# Substitutions in an antibody against a winged helix protein

The starting design is an antibody Fv that sits mainly on loops of a RuvB C-terminal winged helix domain-containing protein from Thermoprotei. Nothing here comes from an experiment: all structures and binding effects are computed.

Target sequence: MPCRRSNPLDETGKAILKALNELNKPAGCKEIAEKAGLETRKVMGKIRSLLNNGFIERPEKGRYIITEKGRQAVA

Starting design: VH: QVQLVQSGAEVKKPGASVKVSCKAFGYTNIDAVIHWVRQAPGQGLEWVGWIYLFFGLTNYAQKFQGRVTMTRDTSISTAYMELSRLRSDDTAVYYCARAQHSTTSLPIWGQGTMVTVSS VL: DIQMTQSPSSVSASVGDRVTIACRASESIGDDLNWYQQRPGKAPQLLIYAASNLQSGVPSRFSGSGSGTDFTLTINSLQPEDFATYYCQQDDKWPYTFGGGTKLEIK

H: and L: mark the antibody's heavy and light chains, each numbered sequentially; residues without a prefix belong to the target.

H:Trp50, H:Asn59 and L:Trp94 gather around Glu60, with H:Val33 against Pro59 and L:Asp32 forming a salt bridge to Lys61. H:Asp31, H:Tyr52, H:Phe54 and H:Phe55 cover Ile65 through Glu68 and reach Arg71. From CDR-H3, H:His101 and H:Ser102 supply hydrogen bonds around Leu51, Glu57 and Arg58.

## Step 1: H:aspartate 31 to arginine and H:histidine 101 to isoleucine

What happens when a charge reversal accompanies the loss of a polar ring?

Prediction: The pair is predicted to be damaging. H:Asp31 hydrogen-bonds to the Glu68 backbone, and H:His101 to Glu57 and the Leu51 backbone. The variant cannot be placed reliably, and either substitution could be responsible. The start remains the running best.

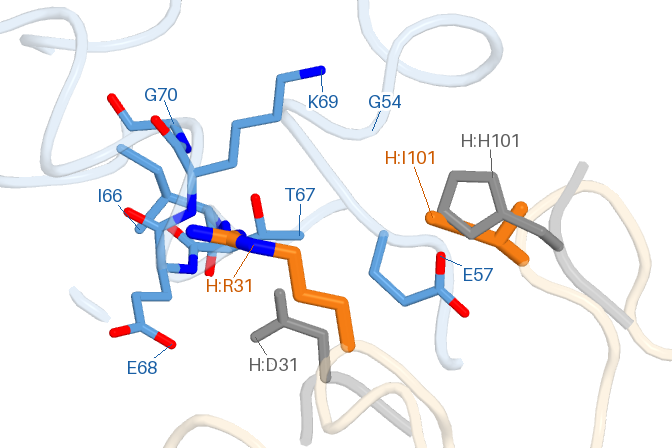
H:Arg31 and H:Ile101 overlaid on the earlier pose near Glu57, Thr67 and Glu68, with old side chains gray, new ones orange and target residues blue. These views use one predicted model apiece and draw its polar contacts as dashes; only those that persist from model to model count as bonds in the text.

## Step 2: H:leucine 57 to tyrosine

How does a larger side chain with a hydroxyl fare here?

Prediction: Predicted binding is essentially unchanged. Leucine only grazes Asn24 and Lys25, whereas tyrosine lies against both, reaches Pro26 and Ile65, and hydrogen-bonds to Asn24. Lost packing of H:Phe54 with Thr67 and H:His101 with Glu57 may offset these gains. Leucine stays.

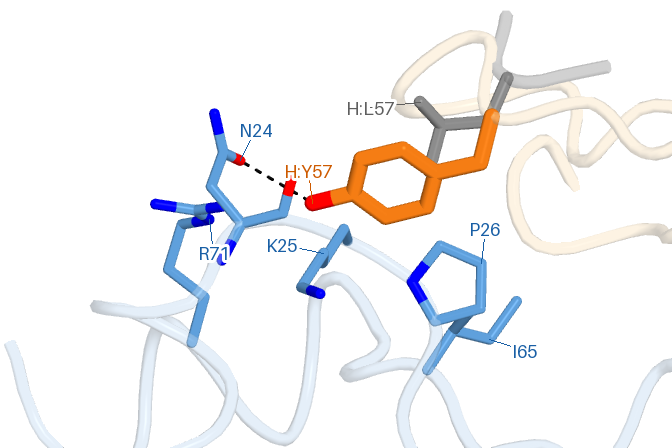
H:leucine 57 to tyrosine beside Asn24, Lys25, Pro26 and Ile65.

## Step 3: H:tryptophan 50 to arginine and H:threonine 103 to serine

What follows from exchanging an indole for a positive charge while trimming threonine?

Prediction: Together they are expected to reduce affinity, and neither is kept. H:Trp50 rests against Pro26, Pro59 and Glu60 and hydrogen-bonds to the last, while H:Thr103 merely brushes Arg58. No dependable pose emerges. Losing the broad ring seems the likelier cause, though it is not tested alone.

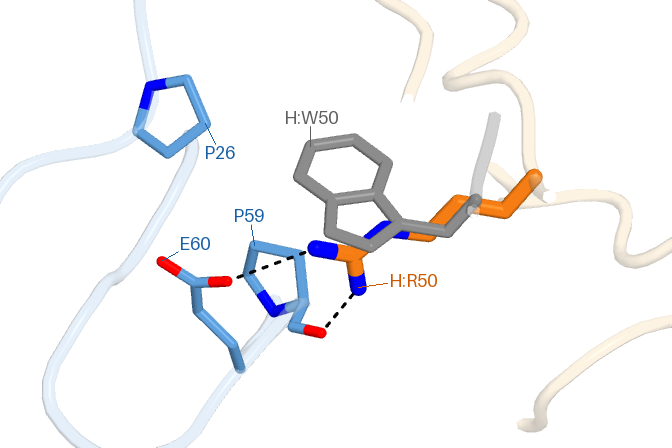
H:tryptophan 50 to arginine beside Pro26, Pro59 and Glu60.

## Step 4: H:phenylalanine 54 to lysine

What does a positive charge do near Glu68?

Prediction: Lysine is predicted to diminish binding, so phenylalanine stays. The ring lies against Thr67 and Glu68, while lysine's contacts are uncertain. A flat packing surface may matter more here than an opposite charge.

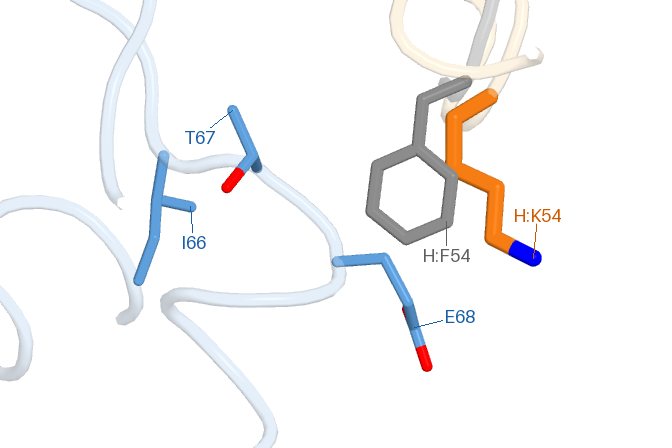
H:phenylalanine 54 to lysine beside Ile66, Thr67 and Glu68.

## Step 5: H:serine 102 to isoleucine

How does CDR-H3 respond to a bulkier, nonpolar residue?

Prediction: Predicted binding is reduced, and serine is retained. Its backbone hydrogen-bonds to Arg58. Isoleucine has the same backbone groups, but its branched side chain might crowd or reshape the loop; there is no trustworthy pose to confirm this.

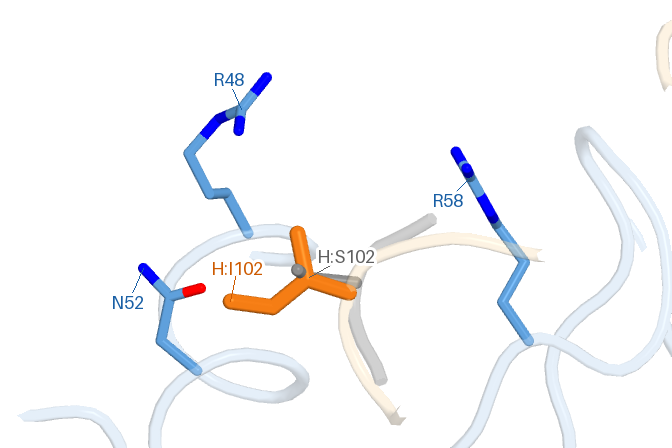
H:serine 102 to isoleucine near Arg48, Asn52 and Arg58.

## Step 6: L:glycine 30 to aspartate and L:tyrosine 96 to phenylalanine

What comes of adding a carboxylate and removing a hydroxyl?

Prediction: The pair is expected to enhance affinity greatly and enters the running best. L:Gly30 has no steady contact, whereas aspartate forms a salt bridge with Lys61. L:Tyr96 only skims Pro59, Glu60 and Lys61, whereas phenylalanine settles against Glu60. Both charge pairing and packing could contribute; this step cannot separate them.

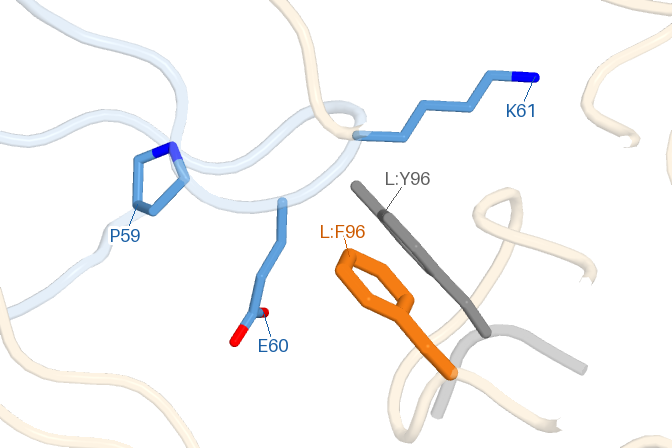
L:tyrosine 96 to phenylalanine beside Pro59, Glu60 and Lys61.

## Step 7: L:phenylalanine 96 to tyrosine

What if the hydroxyl returns while L:Asp30 stays?

Prediction: The reversal is predicted to be damaging. Tyrosine trades packing against Glu60 for a hydrogen bond to the Lys61 backbone, and some heavy-chain contacts shift. That bond may not repay the cost of stripping water from the hydroxyl. L:Phe96 thus contributes in its own right and is kept.

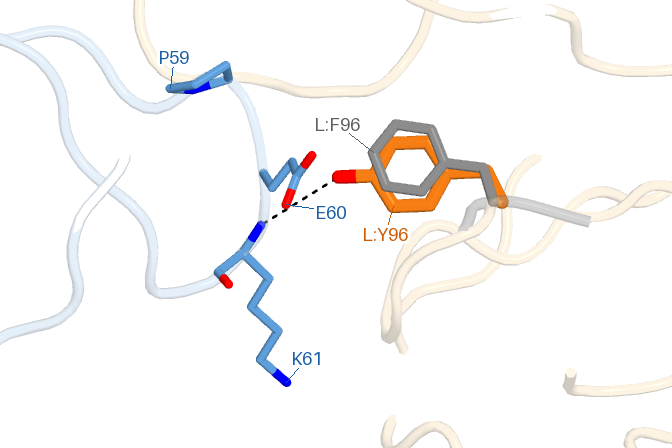
L:phenylalanine 96 to tyrosine beside Pro59, Glu60 and Lys61.

## Step 8: H:histidine 101 to valine

How does a small nonpolar residue compare with the imidazole ring?

Prediction: Predicted binding is sharply reduced, so histidine stays. It rests against Glu57 and hydrogen-bonds to both that residue and the Leu51 backbone. The variant's placement is unresolved, but valine's side chain cannot form hydrogen bonds, a plausible reason for the loss.

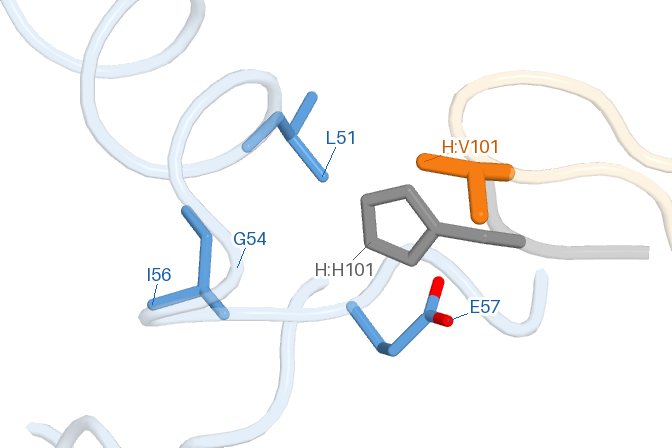
H:histidine 101 to valine near Leu51, Gly54, Ile56 and Glu57.

## Step 9: H:histidine 101 to asparagine

What about a polar amide at the same position?

Prediction: Asparagine is expected to reduce affinity severely and is dropped. An amide can sometimes mimic histidine's hydrogen bonding, yet no convincing pose results. Bridging Leu51 and Glu57 probably depends on the ring's reach and shape as well as its polarity.

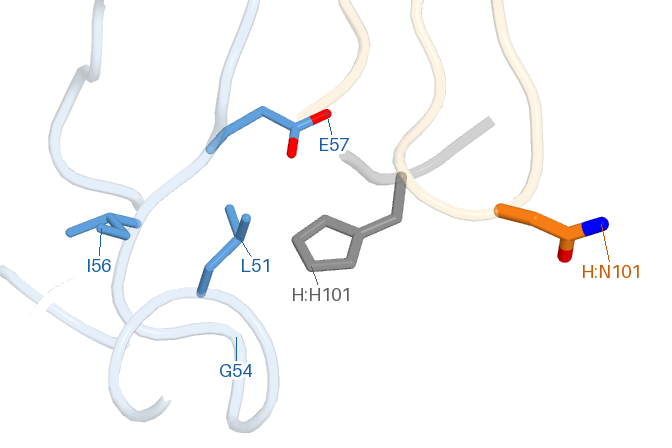
H:histidine 101 to asparagine, overlaid on the earlier pose near Leu51 and Glu57.

## Step 10: H:tyrosine 52 to asparagine and H:histidine 101 to tyrosine

What results when one ring is removed and another enlarged?

Prediction: This combination is predicted to be highly damaging and is set aside. It alters both the ring that lies on Ile65 and the histidine linking Leu51 with Glu57. With the new contacts unknown, the loss cannot be assigned to either.

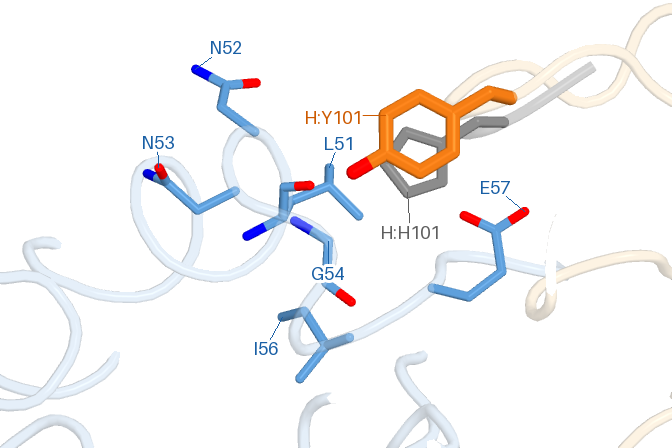
H:histidine 101 to tyrosine, overlaid on the earlier pose near Leu51, Gly54 and Glu57.

## Step 11: H:isoleucine 30 to leucine

Does moving the side chain's branch point matter?

Prediction: The substitution is predicted to be tolerated, with no clear gain. Isoleucine makes only glancing contact with Glu68 and leucine has no steady partner, consistent with a peripheral position. Isoleucine stays.

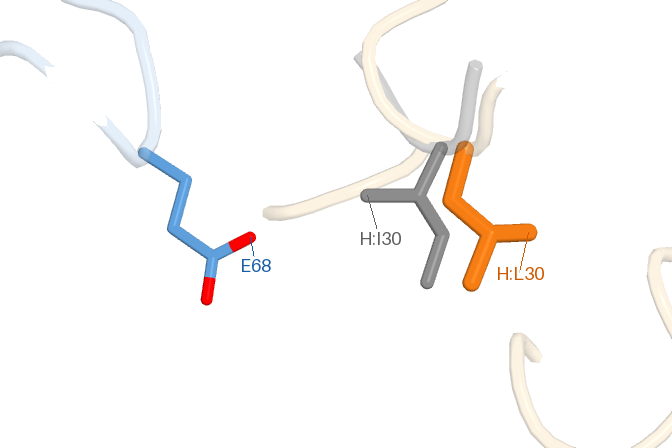
H:isoleucine 30 to leucine near Glu68.

## Step 12: H:phenylalanine 55 to valine

What happens when this ring gives way to a short, branched side chain?

Prediction: Predicted binding is about the same. Phenylalanine leans on Ile66 and Arg71, while valine scarcely reaches Asn24 and Arg71. H:Leu57 also loses Ile65, but new packing of H:Ile30 with Glu68 and H:Phe54 with Arg71 may compensate. Valine is not adopted.

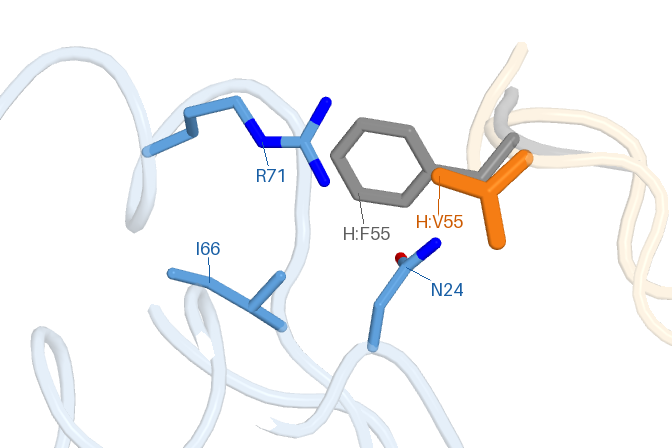
H:phenylalanine 55 to valine near Asn24, Ile66 and Arg71.

## Step 13: H:histidine 35 to phenylalanine

How does a nonpolar ring fare near Pro59?

Prediction: It is predicted to diminish binding greatly, and histidine remains. Both residues just brush Pro59, so target contacts do not explain the result. This position commonly faces the junction of the heavy and light domains, and histidine may support the binding loops from there.

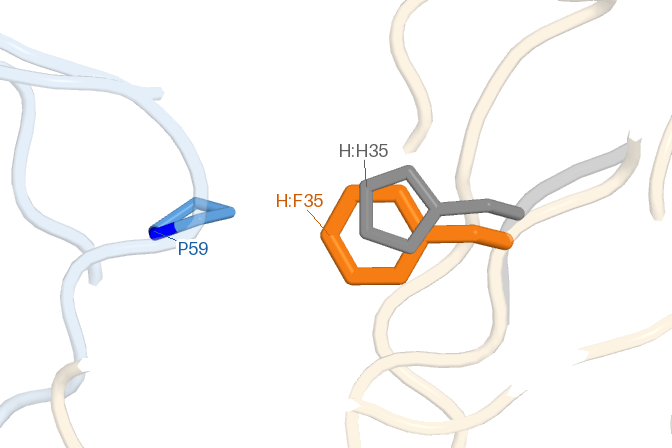
H:histidine 35 to phenylalanine near Pro59.

## Step 14: L:aspartate 32 to tryptophan

What does a large aromatic do in place of a small acid?

Prediction: Predicted binding is much reduced, so aspartate is kept. It lies against Lys61 and forms a salt bridge with it. Tryptophan, whose placement is uncertain, removes the charge and adds bulk, either of which could hurt.

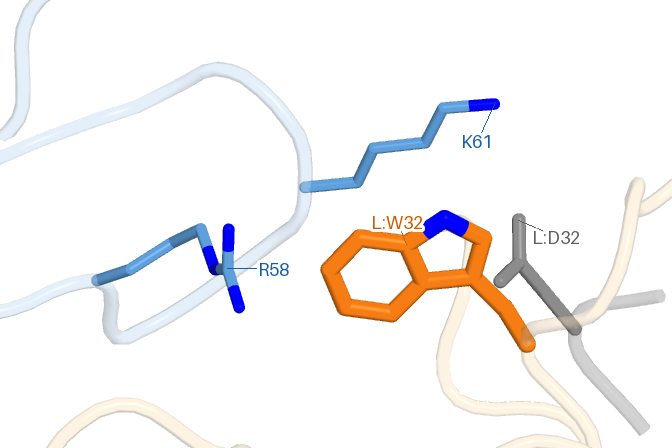
L:aspartate 32 to tryptophan near Arg58 and Lys61.

## Step 15: H:phenylalanine 55 to leucine

How does an aliphatic side chain longer than valine compare with the ring?

Prediction: Leucine is predicted to boost binding strongly and joins the running best. Its light contacts with Asn24, Ile66 and Arg71 replace the ring's firmer ones and cannot themselves explain the gain.

Elsewhere, H:Ile30 gains packing with Glu68, H:Tyr52 with Glu57 and H:Phe54 with Arg71, and the like charges of H:Asp31 and Glu68 are no longer close. H:Leu57 loses packing with Ile65, as does L:Asp32 with Lys61. Leucine may let its neighbors settle while filling more space than valine, though valine produces several of the same shifts without benefit.

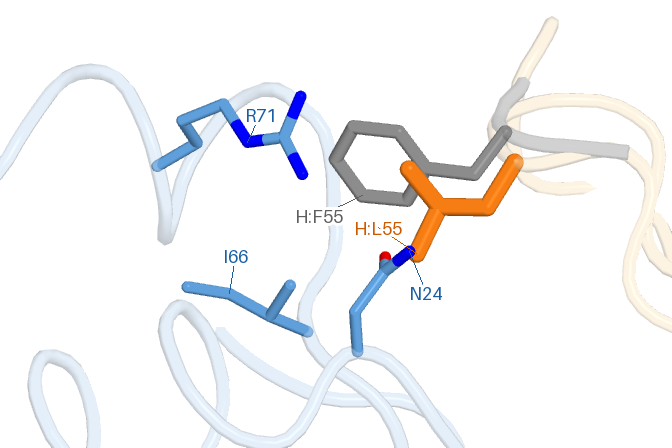
H:phenylalanine 55 to leucine near Asn24, Ile66 and Arg71.

## Step 16: H:histidine 101 to isoleucine and H:threonine 103 to glutamate

What do a nonpolar residue and an acid do together in CDR-H3?

Prediction: They are expected to reduce affinity steeply, and neither is carried forward. H:Thr103 grazes Arg58, which glutamate could in principle attract, but no reliable pose is found. Losing histidine's packing and hydrogen bonds with Leu51 and Glu57 would fit the earlier steps; glutamate's own effect is unknown.

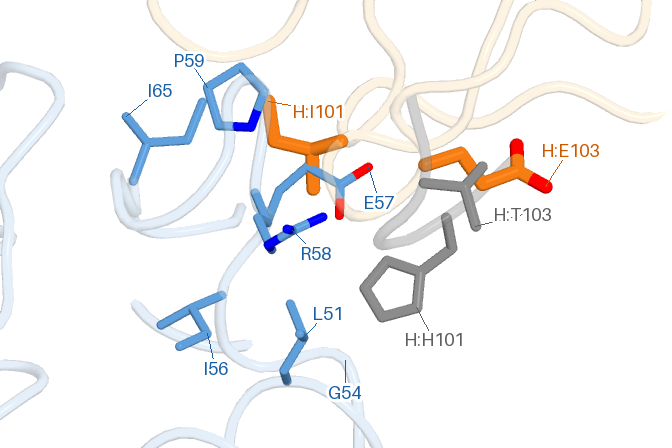
H:Ile101 and H:Glu103 overlaid on the earlier pose near Leu51, Glu57 and Arg58.

## Step 17: H:leucine 57 to valine

What follows from shortening this side chain?

Prediction: Valine is predicted to be advantageous and is adopted. Packing moves from Asn24 and Lys25 to Pro26 and Ile65, nonpolar partners that plausibly suit it better. H:Leu55 now nestles against Asn24 and Ile65, although H:Trp50 loses Pro26. Tyrosine also reaches Pro26 and Ile65 in step 2 without a gain, so a compact fit beside H:Leu55 may be what counts.

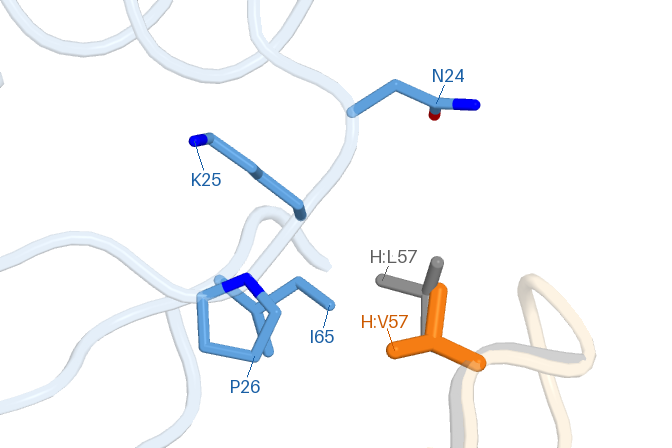
H:leucine 57 to valine beside Asn24, Lys25, Pro26 and Ile65.

## The final design

The overall best carries L:Asp30, L:Phe96, H:Leu55 and H:Val57. Its predicted binding is greatly improved over the start, and its interface is modelled with confidence.

Final sequence: VH: QVQLVQSGAEVKKPGASVKVSCKAFGYTNIDAVIHWVRQAPGQGLEWVGWIYLFLGVTNYAQKFQGRVTMTRDTSISTAYMELSRLRSDDTAVYYCARAQHSTTSLPIWGQGTMVTVSS VL: DIQMTQSPSSVSASVGDRVTIACRASESIDDDLNWYQQRPGKAPQLLIYAASNLQSGVPSRFSGSGSGTDFTLTINSLQPEDFATYYCQQDDKWPFTFGGGTKLEIK

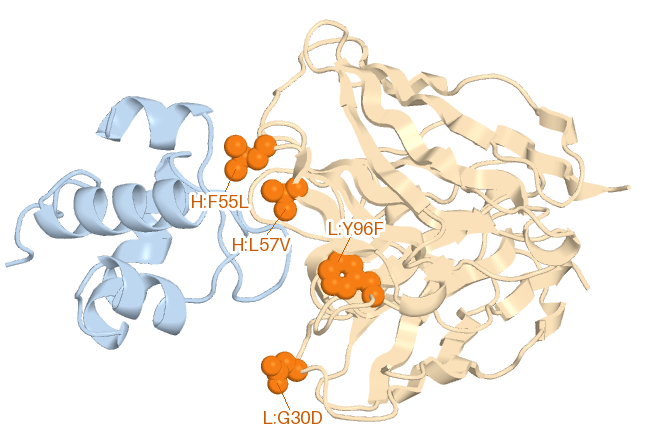
The whole final complex, with the target pale blue, the binder pale orange and side chains that differ from the start as orange spheres.

## What does this target want from a binder?

The predictions favor acidic side chains around Lys61, where L:Asp30, L:Asp32 and L:Asp92 form salt bridges in the final design. Around Pro59 and Glu60 they favor the aromatic surfaces of H:Trp50, L:Trp94 and L:Phe96, with H:Trp50 and H:Asn59 hydrogen-bonding to the glutamate. In CDR-H3 they favor H:His101 spanning Leu51 and Glu57, followed by the small H:Ser102.

From Ile65 to Arg71, the favored design keeps the rings of H:Tyr52 and H:Phe54, while the aliphatic H:Leu55 and H:Val57 fit the patch formed by Asn24, Pro26 and Ile65.

The predictions argue against replacing H:His101, putting bulky residues in place of H:Ser102 or L:Asp32, exchanging H:Phe54 for lysine, or adding a hydroxyl to L:Phe96. They also favor keeping H:His35, despite its slight contact with the target.